# Fitting a nanobody to a UPF0235 protein

The starting design is a 121-residue nanobody that rests all three of its binding loops on the strands and loops of its target, the UPF0235 protein ENS08_13500 from Chloroflexota. Every structure and outcome here is computed, and none is measured.

Target sequence: MAKKEHRFVGGEGGAALAVRITPRARANEIVEVMDNGVVRIRLTASEKGDLNRALIEFLADVLGAPVDRLDIVAGETGREKLVSILDVDAAVVQQRLLNRMSG

Starting design: QVQLQESGGGLVQAGGSLRLSCTYSGQISSADSIGWFRQAPGKERETVATIARGILITQYADAVKGRFTISRDNAKDTVYLEMNSLKPEDTAVYYCASLRVVGGREVVDNWGQGTQVTVSS

Folding the sequences together gives this model.
Amino acid sequence: MAKKEHRFVGGEGGAALAVRITPRARANEIVEVMDNGVVRIRLTASEKGDLNRALIEFLADVLGAPVDRLDIVAGETGREKLVSILDVDAAVVQQRLLNRMSG
Amino acid sequence: QVQLQESGGGLVQAGGSLRLSCTYSGQISSADSIGWFRQAPGKERETVATIARGILITQYADAVKGRFTISRDNAKDTVYLEMNSLKPEDTAVYYCASLRVVGGREVVDNWGQGTQVTVSS
């Protein structure tokens, strides 16, 4: 018998991002939003620094959202991470990422 | 809606190996994952392993680390579970499932039908 799902509150929007990070970069930047939706990001932080906090702060700035709406769901210790963003339309997230891309 | 179909289950001797396959269809984003779960008789369904679709993140239950490997072939919309060094306690119905990120966690969105794995001593 499958374990019952915990409550999911419908109606509130949110988005999830798969990100790939290049640490120790010269600047924080969105390098690419790939065709499959993966977001390539450069961060000045190192892997020995607080890479997760640096990522969350950068994305919060890009999206114009408070940091407490973002969470790292998977990939806590690596350069590839799944990020949850509460109370945001996925289309808005995509547009903001594309507008911020270097190039 | 994502649809999932498992295959590859069967009867195997302890110490043996099996490979399960999960073919899926429907809309899955790069931030979604596919997971294998199992349910032994009289027990709750438990997570075995998950793999993200767009990036290389895998997660394993402690009981299967070092023995099971999850992998994917995105060109075929297929996820595999390679099970080695099988033990009688691995006997269960194995389910493939799609997972979506909601509110800071991964939750199951859709289940497959399940495939029986029986490990004899």
């Amino acid at each position: 018998m499958a374990k019952k799902e915990h409550r999911f509150v419908g109606g509130e929007g949110g988005a999830a991002l798969a990100v790939r990070i290049t640490p120790r970069a010269r600047a924080n930047e969105i390098v690419e939003v790939m065709d499959n939706g993966v977001v390539r990001i450069r961060l000045t932080a190192s892997e020995k620094g607080d890479l997760n906090r640096a990522l969350i702060e950068f994305l919060a700035d890009v999206l114009g959202a408070p940091v407490d709406r973002l969470d790292i769901v998977a990939g806590e210790t690596g350069r590839e991470k799944l990020v949850s963003i509460l109370d945001v339309d996925a289309a808005v997230v995509q547009q903001r990422l594309l507008n911020r891309m270097s190039g | 809606q994502v649809q999932l179909q498992e295959s590859g289950g069967g009867l195997v001797q302890a110490g043996g190996s099996l490979r399960l396959s999960c073919t899926y269809s429907g809309q899955i984003s790069s931030a979604d994952s596919i997971g294998w779960f199992r349910q032994a008789p009289g027990k709750e369904r438990e997570t075995v392993a998950t793999i993200a679709r767009g990036i290389l993140i895998t997660q394993y239950a402690d009981a299967v680390k070092g023995r099971f490997t999850i992998s994917r072939d995105n060109a075929k919309d297929t996820v595999y579970l390679e099970m080695n060094s099988l033990k009688p306690e691995d006997t269960a119905v194995y389910y493939c499932a799609s997972l979506r990120v909601v509110g800071g966690r991964e939750v199951v969105d859709n289940w497959g039908q399940g495939t029986q794995v029986t490990v004899s001593s």

Residues are numbered sequentially along each chain, with no antibody scheme. In the binder's CDR1, Ser30 hydrogen-bonds to the backbone of target Asn36, and Ala31 sits against target Ala16 and Leu17. In CDR2, Ile55 lies among target Ala18, Val38, Glu80, Lys81 and Leu82. Binder Leu56 makes a backbone hydrogen bond to target Glu80, and binder Ile57 covers target Ala74, Gly75, Glu80 and Lys81. In CDR3, Val101 meets target Ala16, Val73 and Ser84, while binder Gly104 makes a backbone hydrogen bond to that serine.

All mutations are in the binder. Each mutant is made from, and compared with, the best design so far, called the incumbent.

## CDR1, CDR2 and their neighbours

Are Leu56Val and Ile57Thr together harmful or helpful to the complex? They are predicted to be very harmful. The mutant has no reliable placement, so the fate of the backbone bond to target Glu80 and the packing around target Ala74 is unknown. Threonine may be too polar to replace isoleucine there, but the pair cannot separate the two effects.

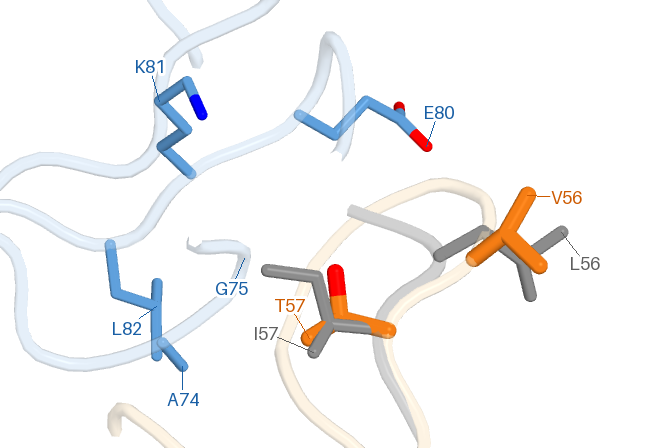
Leu56Val and Ile57Thr laid onto the earlier pose near target Ala74, Gly75 and Glu80, with old side chains gray, new ones orange and target residues blue. Each close-up shows one of several predicted models, with close polar atoms joined by dashes; the text follows the consensus of the predictions, so the two can differ.

Is complex formation favoured or disfavoured by Ala31Trp? Neither: the prediction is about the same, and the starting design stays. The alanine touches target Ala16 and Leu17, whereas the tryptophan finds no lasting partner and the binder sits differently. The large ring probably does not fit the original site, and another pose accommodates it.

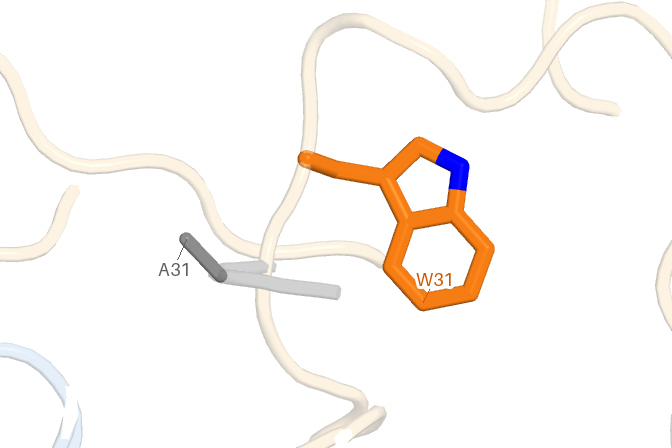
Ala31Trp, with the old binder laid onto the new pose and no target residue near enough to draw.

Do Ala31Phe and Arg100Val strengthen the binder's hold? No, predicted binding gets much weaker, and the model settles on no pose. Binder Arg100 has no regular target contact to lose, so crowding by the phenyl ring at target Ala16 and Leu17 is a plausible cause, though not an isolated one.

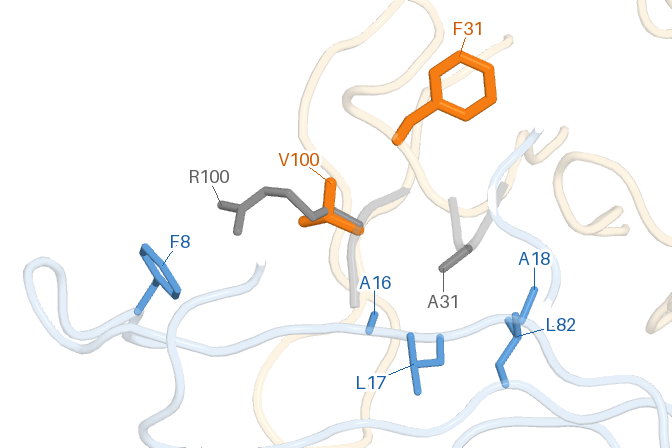
Ala31Phe and Arg100Val laid onto the earlier pose, beside target Phe8, Ala16, Leu17 and Leu82.

Do Ala31Ile and Val102Trp make a better or a worse binder? A worse one, by prediction. Both add bulk, one against target Ala16 and Leu17 and the other where valine has no consistent contact. The mutant's position is too uncertain to show which matters.

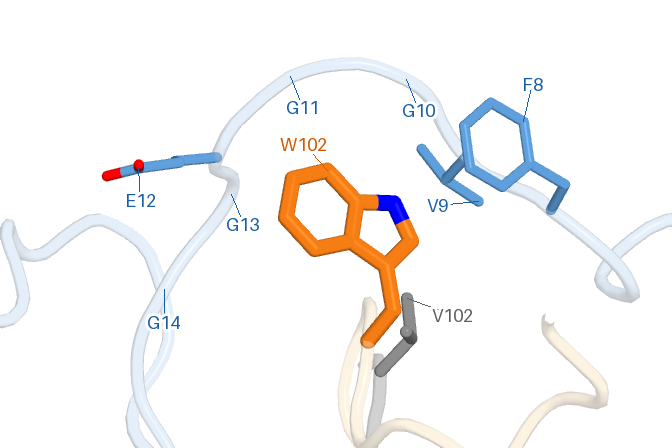
Val102Trp beside the target stretch from Phe8 to Gly14.

Does Ser30Gln harm or help the complex? It harms the modelled complex. Serine's short hydroxyl side chain bonds to the backbone of target Asn36, while the glutamine mutant has no dependable pose. Glutamine can also form hydrogen bonds, so its extra length is the likelier problem.

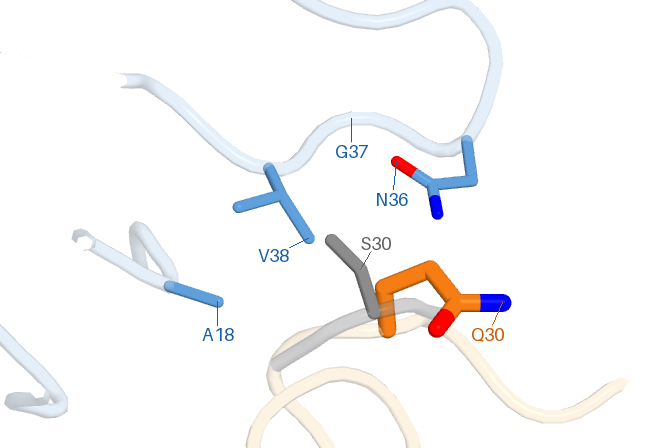
Ser30Gln near target Ala18, Asn36, Gly37 and Val38.

Does Ile57Lys favour or disfavour complex formation? It is predicted to disfavour it strongly. Isoleucine lies over target Ala74, Gly75, Glu80 and Lys81, and with lysine no clear arrangement emerges. Despite the nearby glutamate, this patch seems to prefer a compact nonpolar group to a long, charged one.

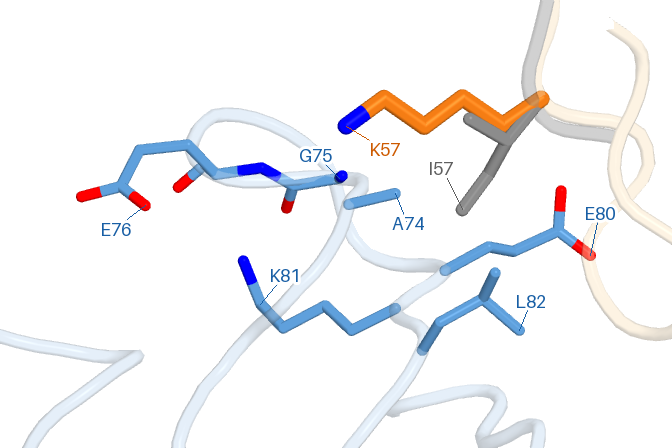
Ile57Lys laid onto the earlier pose, among target Ala74, Gly75, Glu80 and Lys81.

Does Leu56Asp tighten the hold on the target? Yes, predicted binding strengthens, and this mutant becomes the incumbent. The backbone hydrogen bond to target Glu80 survives, as it needs no particular side chain. The aspartate also brings a negative charge close to that glutamate, which would normally repel it, so the contacts do not explain the gain.

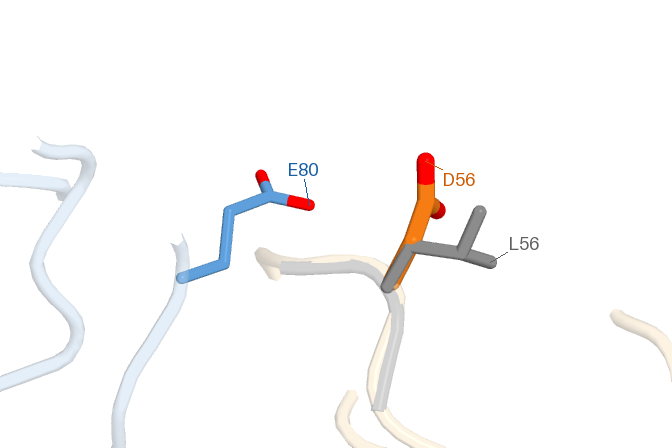
Leu56Asp beside target Glu80, with the old binder laid onto the new pose.

## The rim and the centre of the interface

Is the binder better or worse with Gln27Asp and Arg100Met? Much worse in the prediction. In the incumbent, Gln27 has no stable target contact and Arg100 only grazes target Gly10, yet the mutant cannot be placed with confidence. Both changes make the binder more negative, which may matter, but the contacts offer little explanation.

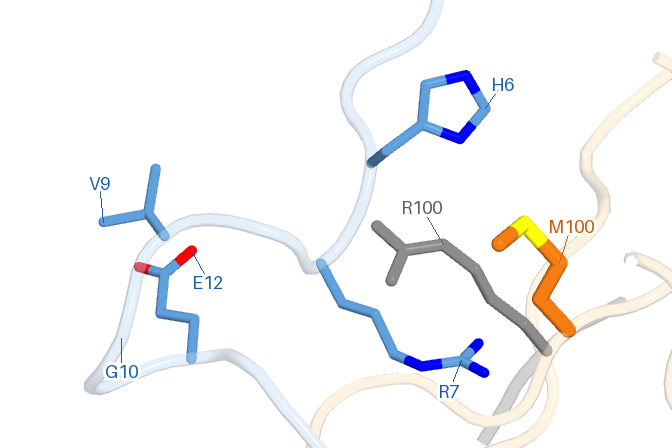
Arg100Met near target Arg7, Val9, Gly10 and Glu12.

Are Gln27Arg, Asp32Ile, Ile55Tyr and Arg105Met harmful or helpful? Together they are computed to be very harmful, leaving no trustworthy pose. Binder Asp32 and Arg105 only brush target Val9 and Val73, respectively, and binder Gln27 has no regular partner. Binder Ile55, however, nestles against target Ala18, Val38 and Leu82. An oversized tyrosine there is the natural suspect, although any of the four could contribute.

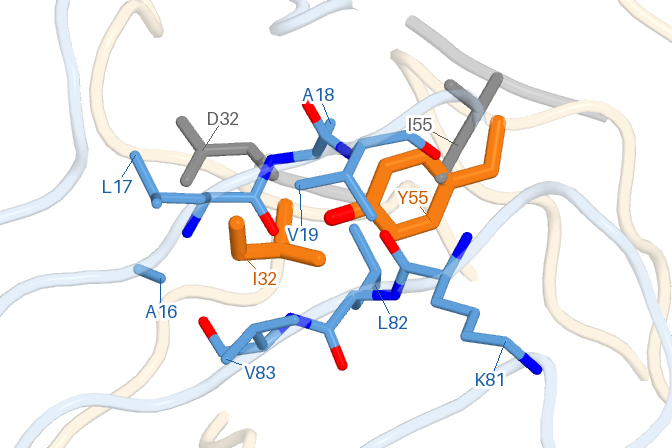
Ile55Tyr and Asp32Ile laid onto the earlier pose, near target Ala16, Ala18, Lys81 and Leu82.

Is association favoured or disfavoured by Ser29Asp with Arg53Tyr? It is disfavoured in the model. Serine touches target Val9 and aspartate does not, perhaps because a charge suits that nonpolar neighbour poorly. Binder position 53 has no lasting contact either way. Elsewhere, binder Ser30 gains contact with target Gly37, while binder Ile57 loses target Gly75.

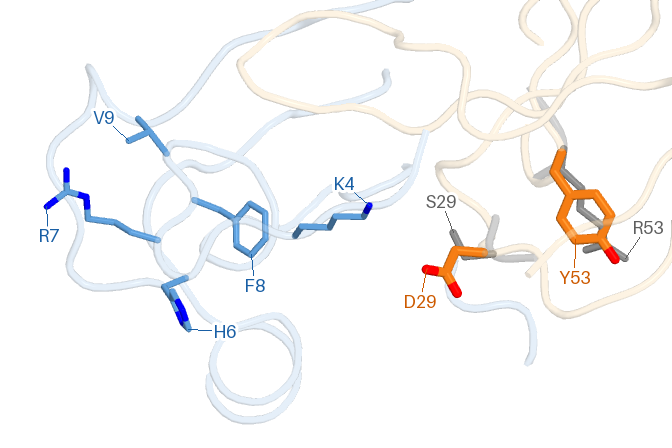
Ser29Asp and Arg53Tyr with target His6, Arg7, Phe8 and Val9.

Do Asp32Val, Ser33Leu, Ile55Val and Gly104Ile strengthen binding? No, it is predicted to weaken greatly, and the pose is unresolved. Binder Asp32 and Ser33 have only glancing contacts, with target Val9 and Leu82. Valine may underfill the space around binder Ile55, and isoleucine may restrict the loop where glycine bonds to target Ser84. Neither idea is tested alone.

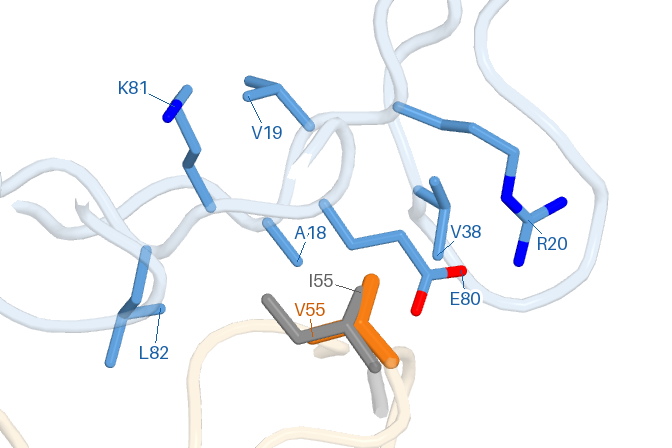
Ile55Val among target Ala18, Val38, Glu80, Lys81 and Leu82.

## CDR3 and the other loops along the target's strands

Do Ile57Val and Gly104Arg give a better or a worse binder? A far better one, by prediction, and both join Leu56Asp in the incumbent. Valine keeps the contacts with target Ala74, Gly75 and Glu80, giving up Lys81. Arginine trades glycine's bond to target Ser84 for a salt bridge with target Asp71, a hydrogen bond to the backbone of target Asp68 and packing against target Leu86. Binder Ala52 also reaches target Leu82. Arginine's nonpolar stem and charged tip suit this mixed surface, though the gain belongs to the pair.

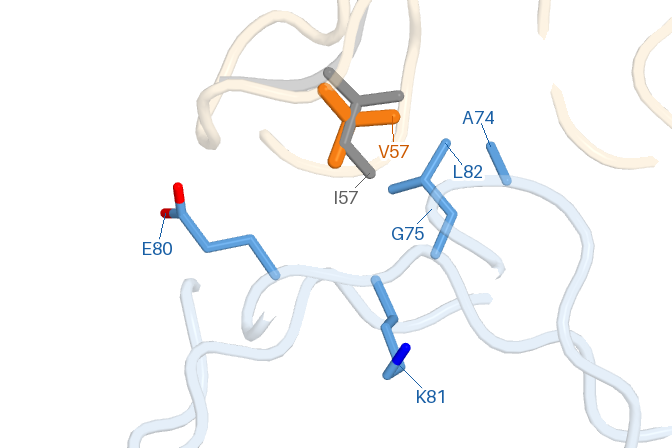
Ile57Val beside target Ala74, Gly75, Glu80 and Lys81.

Is Ser30Leu harmful or helpful? It is very harmful to the predicted complex. Leucine leans against target Asn36 and Val38 but cannot make serine's hydrogen bond to the target backbone. Taken with the glutamine result, this suggests that the site has little room for a longer side chain, polar or not.

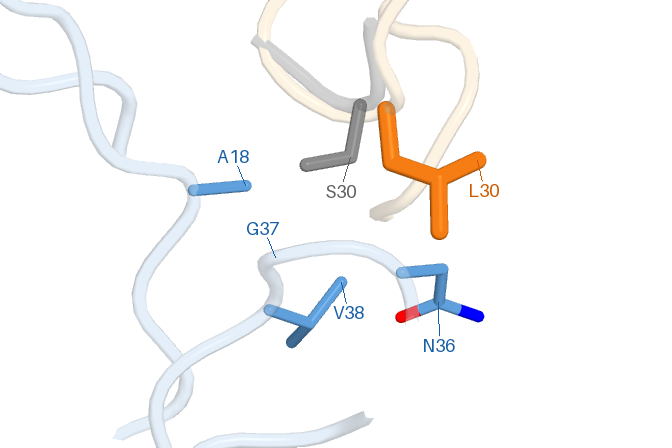
Ser30Leu next to target Asn36, Gly37 and Val38.

Do Ser30Ala, Ala52Pro, Arg53Ile and Gly103Arg favour or disfavour the complex? They are predicted to favour it, and all four enter the incumbent. Binder Ala30 exchanges the bond to target Asn36 for packing against target Gly37 and Val38, so that bond appears dispensable. Proline keeps the contact with target Leu82 and may stiffen CDR2, while position 53 still has no regular partner. Binder Arg103 rests on target Leu86, replacing the backbone bond that Gly103 makes to target Ser84, and binder Glu106 loses target Val73. No single mutation can claim the improvement.

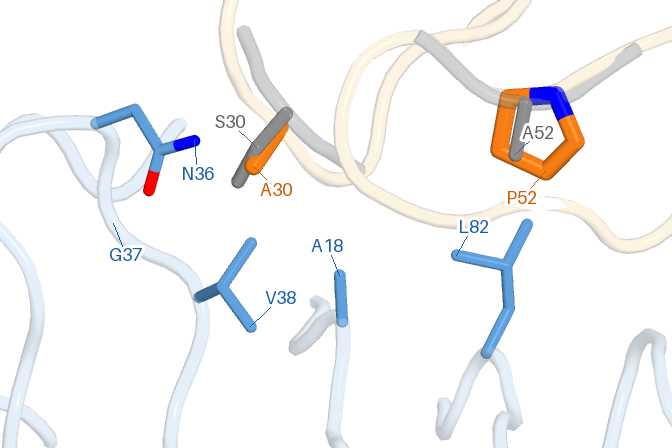
Ser30Ala and Ala52Pro with target Asn36, Gly37, Val38 and Leu82.

## CDR1 and its surroundings

Does Ile28Gln strengthen the binder's grip? No, computed binding becomes much weaker. Neither side chain consistently touches the target, but binder Ala30 loses target Gly37 and Val38, and binder Ala31 loses target Ala16. New contacts from binder Asp32 to target Val9 and binder Val101 to target Leu82 do not compensate. The isoleucine may support the shape of CDR1 from within.

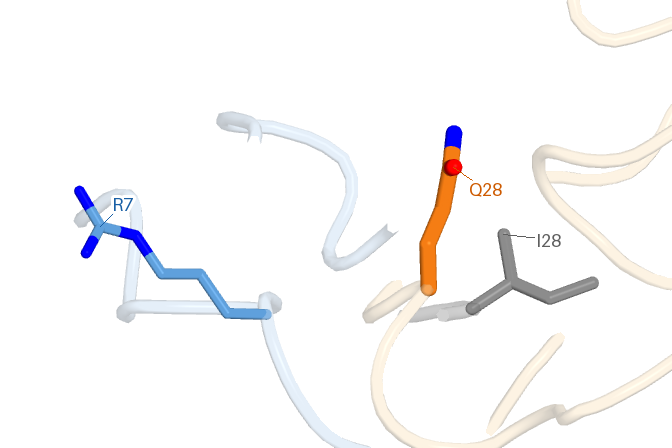
Ile28Gln with target Arg7.

Do Ser29Trp and Arg104Thr leave the binder better or worse? Far worse, according to the prediction. Threonine still touches target Asp71 but loses the salt bridge, the bond to target Asp68 and the contact with target Leu86. Tryptophan meets target His6 instead of Val9. The pose shifts, and binder Glu106 regains target Val73 while CDR1 loses target Ala16, Gly37 and Val38. Either mutation, or both, could be responsible.

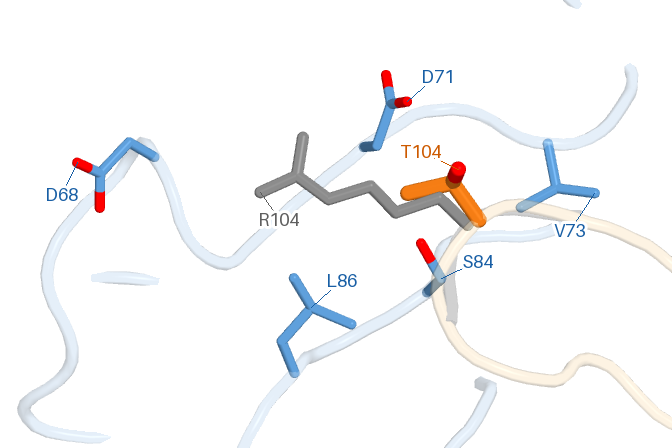
Arg104Thr near target Asp68, Asp71 and Leu86.

Does Ala31Ile alone harm or help the complex? It harms the modelled complex severely. Isoleucine fails to keep alanine's contacts with target Ala16 and Leu17. Binder Ala30 also leaves target Gly37 and Val38, and target Leu82 loses binder Ile55 while gaining binder Val101. The branched side chain seems to prise CDR1 away from the surface.

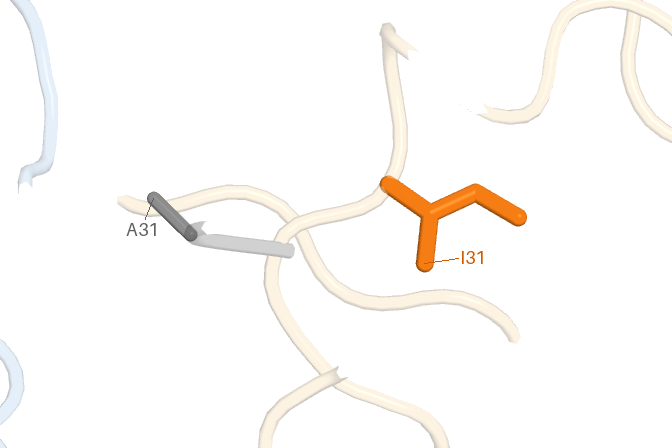
Ala31Ile, with the old binder laid onto the new pose and no target residue close enough to show.

Is complex formation favoured or disfavoured by Ser29Phe, Ala31Ser, Pro52Val and Arg100Val? Neither: predicted binding is comparable, and the incumbent stays. Phenylalanine keeps target Val9 and adds Phe8, the small serine keeps target Ala16 and Leu17, and binder Val52 keeps target Leu82. Binder Val100 drops arginine's faint contacts with target Val9, Gly10 and Gly11.

Elsewhere, binder Gly54 gains a backbone bond to target Arg20, and binder Val101 and Glu106 reach target Leu82 and Val73, respectively. Binder Ile55 loses target Leu82, and binder Asp56 loses both its bond to target Glu80 and the close approach of their charges. These changes may roughly cancel.

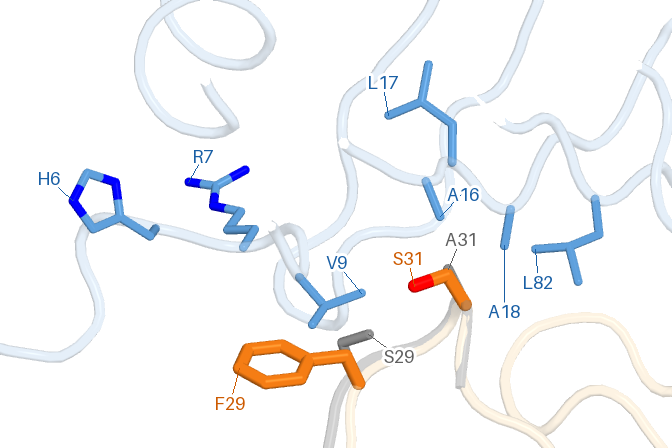
Ala31Ser and Ser29Phe with target His6, Val9, Ala16 and Leu17.

Does Ala31Lys strengthen the hold on the target? No, predicted binding weakens. Lysine still touches target Ala16 and Leu17, so lost contacts do not explain the result. Fitting a long, charged side chain against this nonpolar patch probably carries a cost.

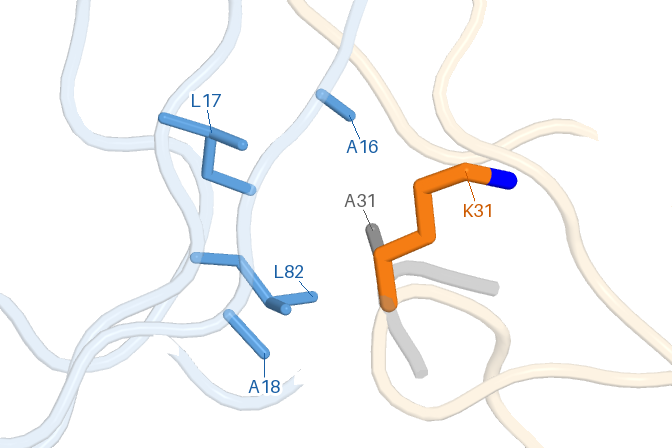
Ala31Lys beside target Ala16, Leu17, Ala18 and Leu82.

## The whole interface

The best design carries Ser30Ala, Ala52Pro, Arg53Ile, Leu56Asp, Ile57Val, Gly103Arg and Gly104Arg. It is predicted to bind far better than the starting design, and its interface is modelled with confidence.

Final design: QVQLQESGGGLVQAGGSLRLSCTYSGQISAADSIGWFRQAPGKERETVATIPIGIDVTQYADAVKGRFTISRDNAKDTVYLEMNSLKPEDTAVYYCASLRVVRRREVVDNWGQGTQVTVSS

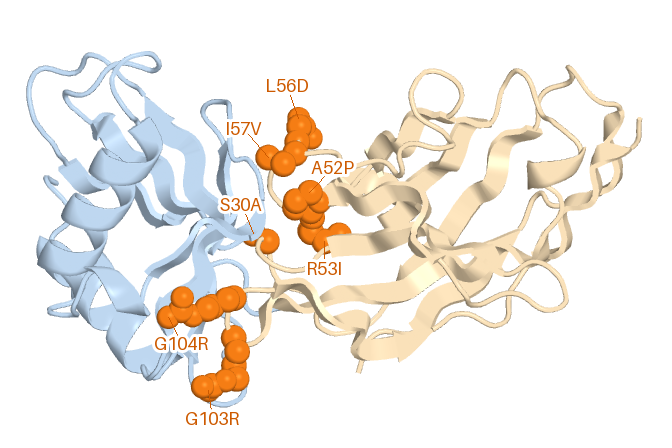
The final complex, with the target pale blue, the binder pale orange and side chains that differ from the start as orange spheres.

In CDR1, the predictions favour small side chains: alanine or serine at position 30, beside target Asn36 to Val38, and alanine at 31, against target Ala16 and Leu17. Serine at 31 is tolerated in combination, whereas larger residues fare worse or, with tryptophan, only break even in a different pose. Binder Ile28 is worth keeping despite having no regular target contact.

In CDR2, they favour nonpolar packing, with binder Pro52 on target Leu82, binder Ile55 among target Ala18, Val38 and Leu82, and valine or isoleucine at 57 over target Ala74 and Gly75. Replacements at 55 fare badly, though only ever alongside other mutations. Aspartate is preferred to leucine at 56, for reasons that remain unclear.

In CDR3, the favoured design keeps Val101 against target Ala16, Val73 and Ser84. Its arginines at 103 and 104, each introduced with other mutations, lie on target Leu86, and the second pairs with target Asp71. The clearest changes to avoid, on these predictions, are added bulk at binder positions 30 and 31, lysine at 57 and glutamine at 28.